The binder covers a mixed surface of helices, strands and loops on a GCN5-related N-acetyltransferase from the Terrabacteria group, with aromatic, charged and glycine-rich stretches. All structures and binding effects here are inferred by computation, not observed in an experiment.

The target sequence is: MTAPVTAALTPPATLTTDRLRLVPLGPEHLDDVMAALQHEEFQRLTGTHAHFRRADVERHLARVAAADDRADWAILRADDSAYLGEVVLNSLDAPNRSMNFRIALSGPDVVGRGYGTEATRAVVQYAFDVVRLHRLSLGVYAFNPRARRTYENCGFVHEGTERHALHWEGAWVDQHLMGMLATDPRA

The binder, a nanobody, starts as: EVQLLESGGGEVQPGGSLRLSCAASGFTFGDYAMSWYRQAPGKQREWVSVIDDDGLIDYAESVKGRFTISRDNAKNTLYLQMSSLRAEDTAVYYCVRFDLNPESLFPPSRPYWGQGTLVTVKP

The two are predicted to dock like this:
């Protein structure tokens, strides 16, 4: 298979679900991203201990909007266009047709409503049916077994555990590695 | 006010067993994921096991097959049954409450820690 997987990554298509619109992430989302980065939970979830300057975020958004080796979406609620977070395919390995999956919701008032599951299913479908990847992978921290269950329900399979992969609140936490193949059952 | 009180620690021989308990109050216990962490002498705390509000369970690889986490929501109590204990299991064991976060991949923002109970496995 020599077809370029990057054709569907530059830019990725807008995806629509029952309650969501996933639109290509770009510079127009700068204010929403800055507001999300102020949340303590978002900083922890990205594994960052740094404060983000607006200029750095602006450069990042321009870079991901132009990149041909990743796809970044803003997650918008369909009925009012509220910014709910982002979902990302990154770490492209084109010869092996694989990418990493990551999702980050913007704050505590957004989580627990099924939005993450809905966005994940839409992106998994796009990754396999449009981008034509063979494999997706992700990590989930061990203190969050419900997120692991959500990924399993979306079709991801546990593949291993990285010990002490996160230092958080003075403690070491393991990370489970999960993967999904294009030929696996989907939910 | 959230309170978590561990008990059941003590001295034990290698290969022995102990059962830890954590009495919880000040919140609706059944709505929260609960965890055990431990801190060995000279080390930082490390995650040991978790059980969520639906009963989904996970363990650190170092204790898998030897430790069993459970909860009794009617008694607001979290348990850790430890068996086949080894010297490296010597630690202060902490009960931890996480905020409920069923749709997030992200760590909880404000864990609540108990006071800890000491487990010593004799050399």
């Amino acid at each position: 298979m020599t077809a370029p997987v990057t054709a569907a990554l530059t830019p990725p298509a807008t995806l629509t679900t029952d309650r969501l619109r996933l639109v290509p992430l770009g510079p127009e989302h700068l204010d929403d991203v800055m507001a999300a980065l102020q949340h303590e939970e978002f900083q922890r979830l990205t594994g960052t201990h740094a404060h983000f300057r607006r200029a750095d975020v602006e450069r990042h958004l321009a870079r991901v909007a132009a990149a041909d080796d990743r796809a970044d979406w803003a997650i918008l609620r369909a009925d009012d266009s509220a910014y709910l977070g982002e979902v990302v395919l990154n770490s492209l390995d084109a010869p092996n047709r694989s990418m990493n999956f990551r999702i980050a919701l913007s704050g505590p008032d957004v989580v627990g409503r099924g939005y993450g599951t809905e966005a994940t299913r839409a992106v998994v479908q796009y990754a396999f049916d449009v981008v034509r990847l063979h494999r997706l992978s992700l990590g989930v921290y061990a203190f969050n077994p419900r997120a692991r269950r959500t990924y399993e329900n979306c079709g991801f399979v546990h593949e291993g555990t990285e010990r002490h992969a996160l230092h958080w609140e003075g403690a070491w936490v393991d990370q489970h590695l999960m993967g999904m193949l294009a030929t696996d059952p989907r939910a | 006010e959230v309170q978590l009180l561990e008990s059941g620690g003590g001295e034990v021989q290698p290969g022995g067993s102990l059962r830890l308990s954590c009495a919880a109050s000040g919140f609706t216990f059944g709505d929260y994921a609960m965890s055990w962490y431990r801190q060995a002498p000279g080390k930082q705390r490390e995650w040991v096991s978790v059980i969520d509000d639906d009963g989904l369970i996970d363990y650190a690889e170092s204790v898998k097959g030897r430790f069993t986490i459970s909860r009794d929501n009617a008694k607001n109590t979290l348990y850790l049954q430890m068996s086949s204990l080894r010297a490296e299991d010597t630690a202060v064991y902490y009960c931890v409450r996480f905020d409920l976060n069923p749709e997030s991949l992200f760590p909880p923002s404000r864990p609540y820690w108990g006071q800890g109970t000491l487990v010593t496995v004799k050399p």

Numbering runs sequentially along each chain. Every mutation is in the binder, and each design is compared with the parent sequence, the best one so far.

Should you expect D52L in CDR2 with P111V in CDR3 to boost binding? No, expect about the same. The parent sequence cannot be placed reliably on the target, whereas this design rests L52 against target P145 and R146, and binder V111 against target W168. These contacts bring no clear advantage, so the parent sequence stays.

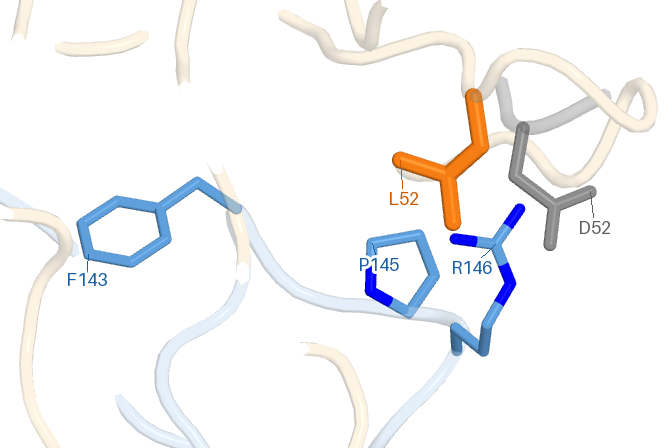
D52L is shown near target F143, P145 and R146, with the old side chain gray, the new one orange and target residues blue. These views use one predicted model apiece and draw its polar contacts as dashes; the description keeps to bonds found in a majority of the models.

Is predicted binding stronger or weaker with D58R in CDR2? Weaker. The mutation reverses a charge, but neither version has a dependable placement, so contacts cannot explain the decline.

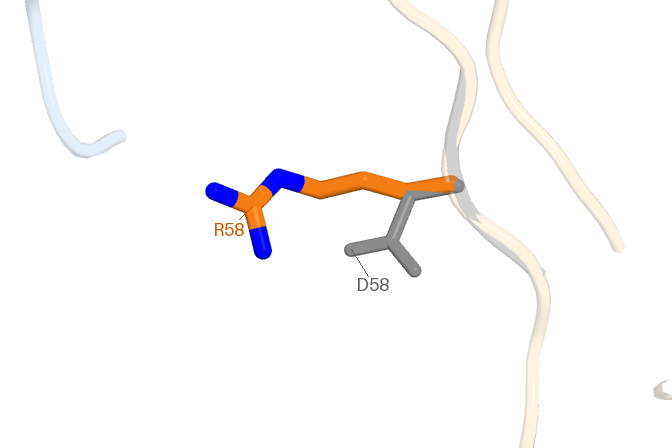
D58R is shown with the old binder laid onto the new pose and no target residue close enough to draw.

Would S109E in CDR3 tighten or loosen the modelled grip? Loosen it. A small hydroxyl side chain becomes a longer acid, and the binder's position remains uncertain.

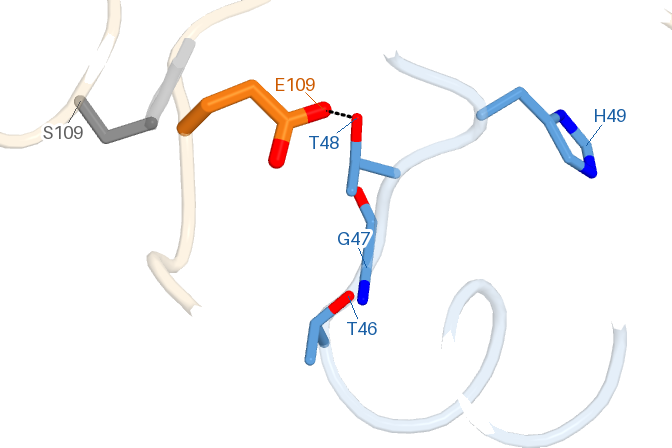
S109E appears near target T46, G47, T48 and H49, with the old binder laid onto the new pose.

Is D58K with P111F beneficial, detrimental or neutral? Detrimental, by prediction. Both positive replacements at 58 have now fared poorly, although the added ring and an unresolved pose leave the cause open.

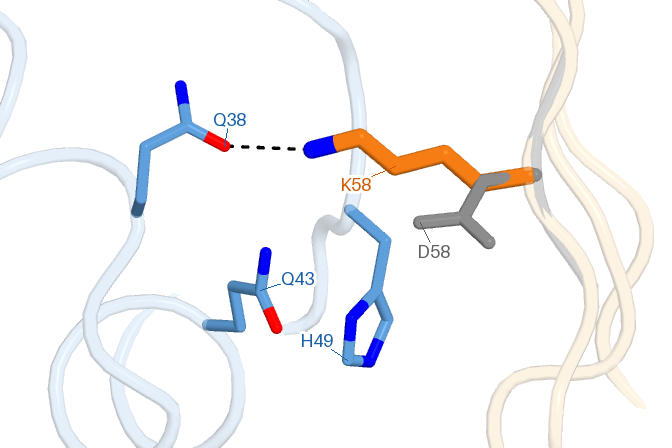
D58K appears near target Q38, Q43 and H49, with the old binder laid onto the new pose.

Does F106W with P107G in CDR3 make a better, worse or equivalent binder? A worse one is predicted. Tryptophan adds bulk and glycine frees the backbone, but no trustworthy interface emerges to show which matters.

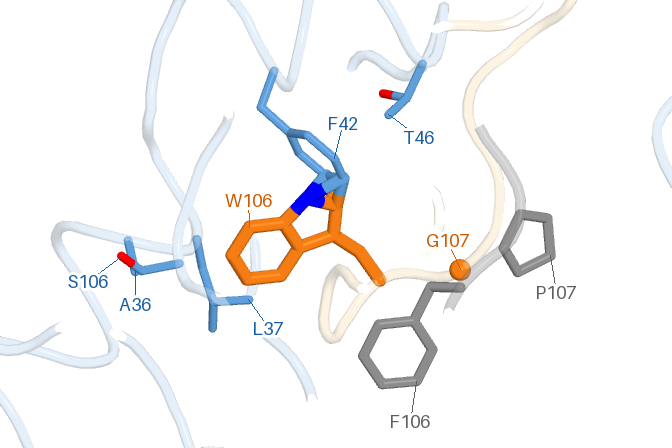
F106W and P107G appear near target L37, F42 and T46, with the old binder laid onto the new pose.

Should you expect P108L with P111W to boost binding? No, expect a decline. CDR3 trades two rigid prolines for larger hydrophobic residues and still finds no definite seat.

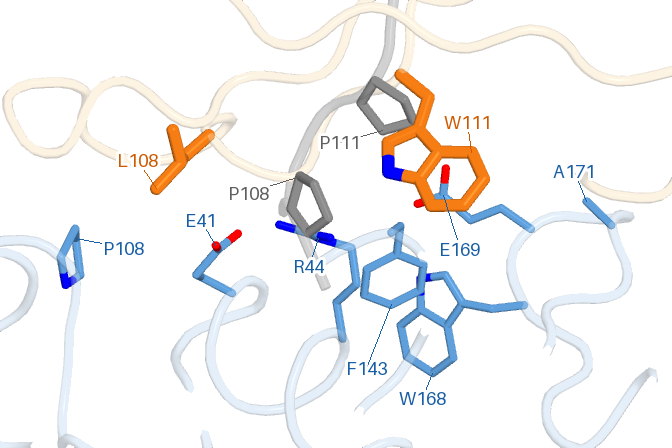
P108L and P111W are shown with target F143, W168 and E169.

Which word fits predicted binding for D52E with S109W: stronger or weaker? Weaker. A longer acid in CDR2 and a large ring in CDR3 leave the placement unsettled, and the starting nanobody remains the parent sequence.

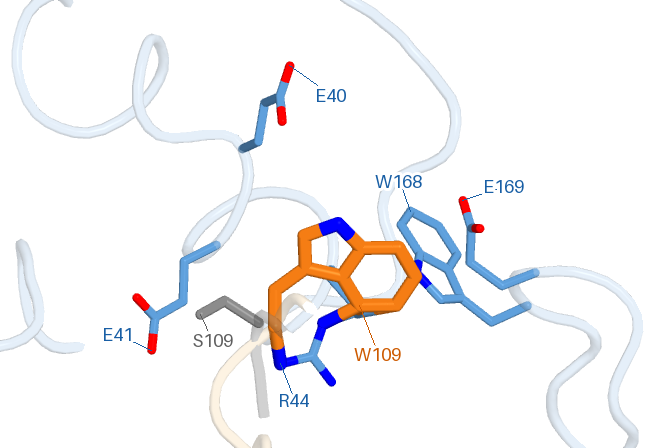
S109W is shown with target E40, E41, R44 and W168.

Would P111M alone tighten or loosen the modelled grip? Tighten it greatly. The binder now takes a well-defined position, with M111 against target W168. Flexible, nonpolar methionine plausibly molds to that ring, and removing proline may also relax the base of CDR3. This becomes the parent sequence.

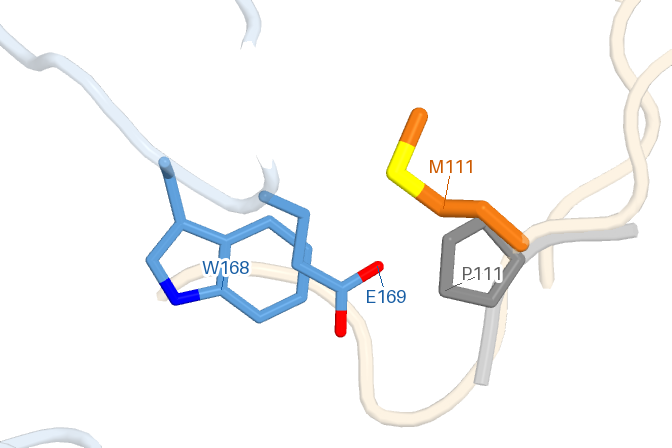
P111M is shown beside target W168 and E169.

Which label suits D52T with L56P in CDR2: beneficial, detrimental or neutral? Detrimental, as computed. D52 forms a salt bridge with target R146, while T52 only touches target P145. Proline at 56 keeps leucine's contacts with target P145 and R149 but misses R146. Losing hold of that arginine may contribute, as may binder E103's lost hydrogen bonds to target Y115 and G116.

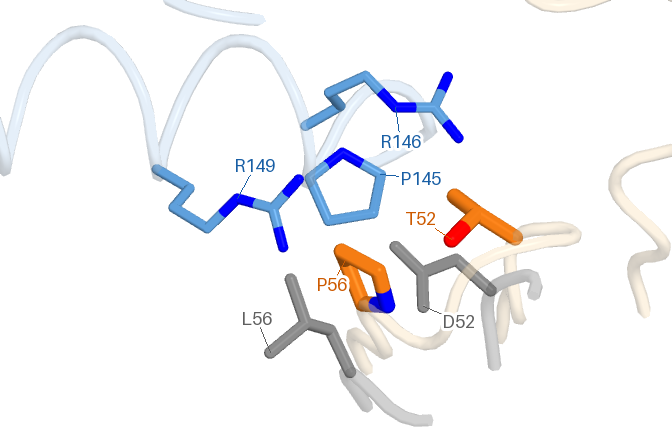
D52T and L56P are shown with target P145, R146 and R149.

How would you rate D58S with CDR3's S104D: better, worse or equivalent? Worse, in the prediction. S58 keeps the hydrogen bond to target H176 and adds one to target A142, but gives up the salt bridge to target R148. Position 104 trades a backbone hydrogen bond with target N144 for contact with target L105, and its new charge lies near target E41, where repulsion is likely. Binder M111 also leaves target W168.

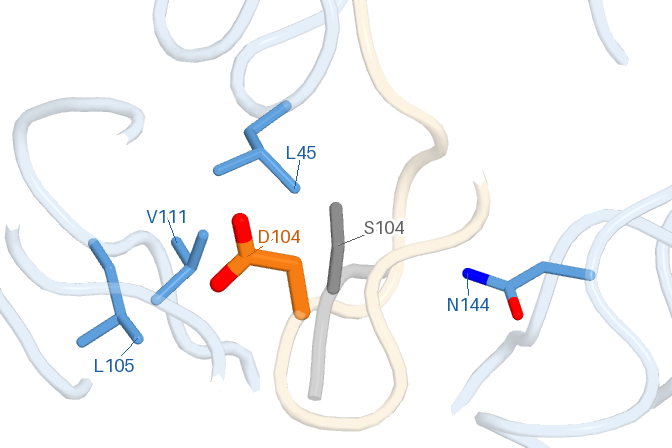
S104D is shown among target L45, L105, V111 and N144.

Should you expect a boost from P102Y with E103F in CDR3? No, expect weaker binding. P102 rests on target R146 and hydrogen bonds through its backbone to target T150, whereas Y102 merely grazes target V111 and N144. E103 hydrogen bonds to the target backbone at G112 and from G114 through T117, while F103 simply leans on target L105. A phenyl ring cannot replace that polar network, which probably explains part of the loss.

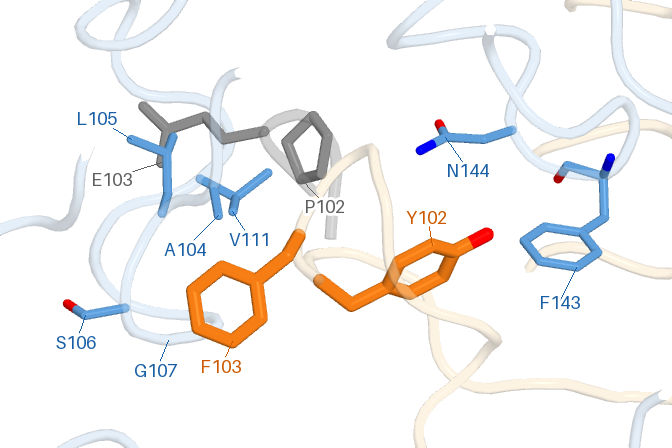
P102Y and E103F appear near target L105, V111 and N144, with the old binder laid onto the new pose.

Is binding stronger or weaker for D52N with M111N? Far weaker, by prediction, and the binder loses its reliable placement. One mutation removes the charge paired with target R146, and the other makes the partner of target W168 polar. Either or both could be responsible.

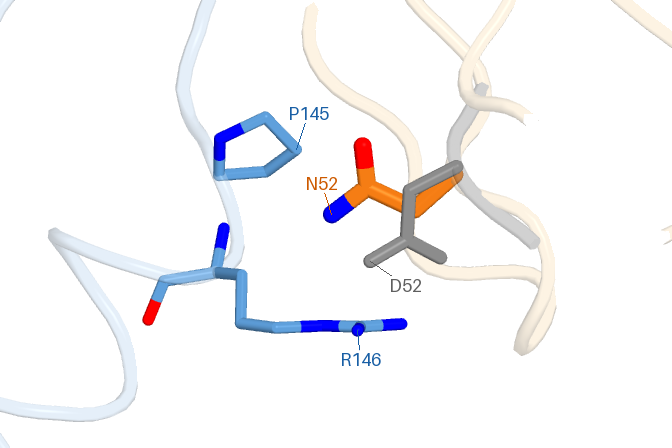
D52N appears near target P145 and R146, with the variant laid onto the earlier design's pose.

Would D54E in CDR2 with F106S tighten or loosen the modelled grip? Tighten it. The longer E54 keeps the salt bridge with target R146 and also reaches target R149. Position 106 shifts from target L45 to target R44, and binder E103 loses some bonds to the target backbone. The added salt bridge is a plausible benefit, but neither mutation is tested alone. Both enter the parent sequence.

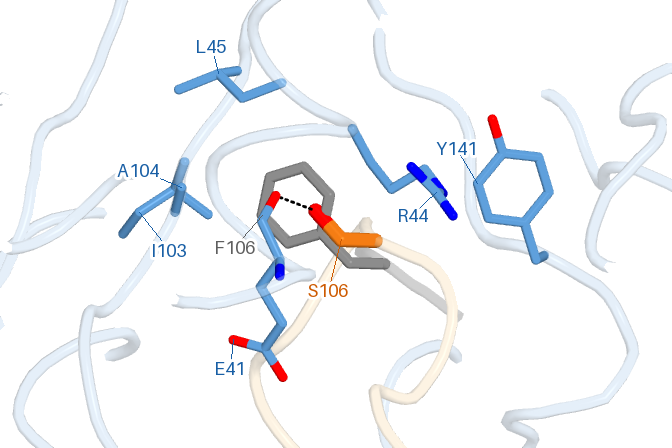
F106S is shown with target E41, R44, L45 and Y141.

Would you call V50W in CDR2 with F98Y in CDR3 beneficial, detrimental or neutral? Strongly detrimental, as computed. In the parent sequence both residues meet target F143, and V50 also meets target P145. With both enlarged, the pose becomes uncertain, suggesting too little room around this patch.

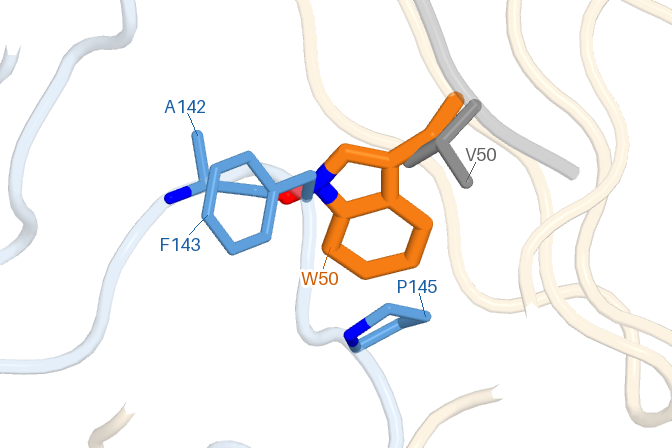
V50W is shown with target A142, F143 and P145.

Is the binder better, worse or equivalent with F98L and S109K? It is predicted to be better. The smaller L98 still contacts target F143. S109 lies against target E40, while K109 only brushes target H39, E40 and E169, though its charge may suit those acids. Binder E103 regains bonds to target G114 and Y115, and binder S104 gains one to target L105, while losses include binder D58's salt bridge. The credit cannot be divided, and both mutations carry forward.

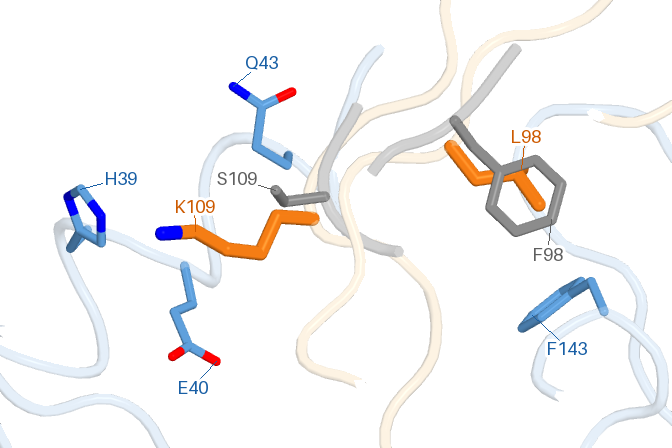
F98L and S109K are shown with target H39, E40, Q43 and F143.

Should you expect V50L with CDR3's N101M to boost binding? No, expect a steep decline. L50 still meets target F143 and P145, and M101 keeps target V111 while exchanging target L105 for E41 and P108. Although binder D58 recovers its salt bridge, binder W47 and L100 both lose target F143, and W47 also loses target V173. The added bulk may displace these neighbors.

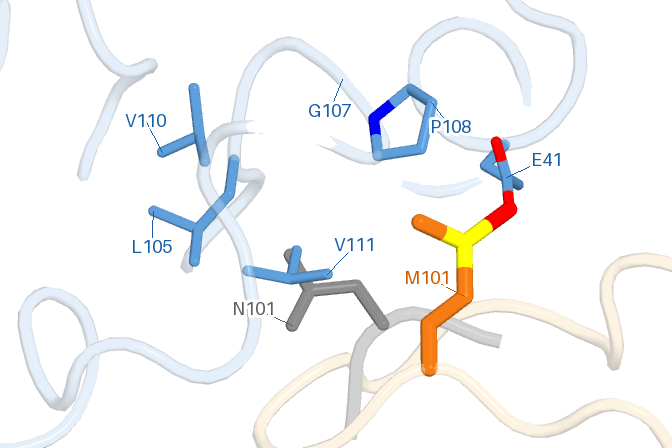
N101M is shown with target E41, L105, P108 and V111.

The best design overall carries D54E, F98L, F106S, S109K and P111M, and is predicted to bind far better than the start: EVQLLESGGGEVQPGGSLRLSCAASGFTFGDYAMSWYRQAPGKQREWVSVIDDEGLIDYAESVKGRFTISRDNAKNTLYLQMSSLRAEDTAVYYCVRLDLNPESLSPPKRMYWGQGTLVTVKP

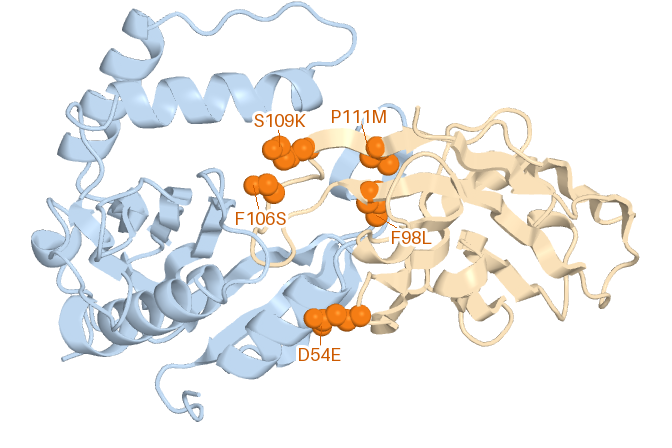
The final complex shows the target in pale blue and the binder in pale orange, with side chains that differ from the start as orange spheres.

The predictions favor a closely fitted hydrophobic surround for target F143, supplied by binder W47, V50, L98, L100 and P108. Binder L105 sits among target F101, I103, L138, V140 and Y151, while framework R45 and W47 make backbone hydrogen bonds with target W172. Methionine at binder position 111 gives the only gain traced to a single mutation, although it finally contacts target E169, leaving target W168 to binder P107 and P108.

They also favor well-placed acids: binder D53 and E54 facing target R146, E54 reaching target R149, D58 bonding to target H176, and E103 holding the target backbone from G114 through T117.

Since most mutations come in pairs, the cautions are tentative. The predictions discourage enlarging binder V50, neutralizing D52, making position 58 positive, putting an acid at 104, and replacing P102 and E103 with aromatic residues.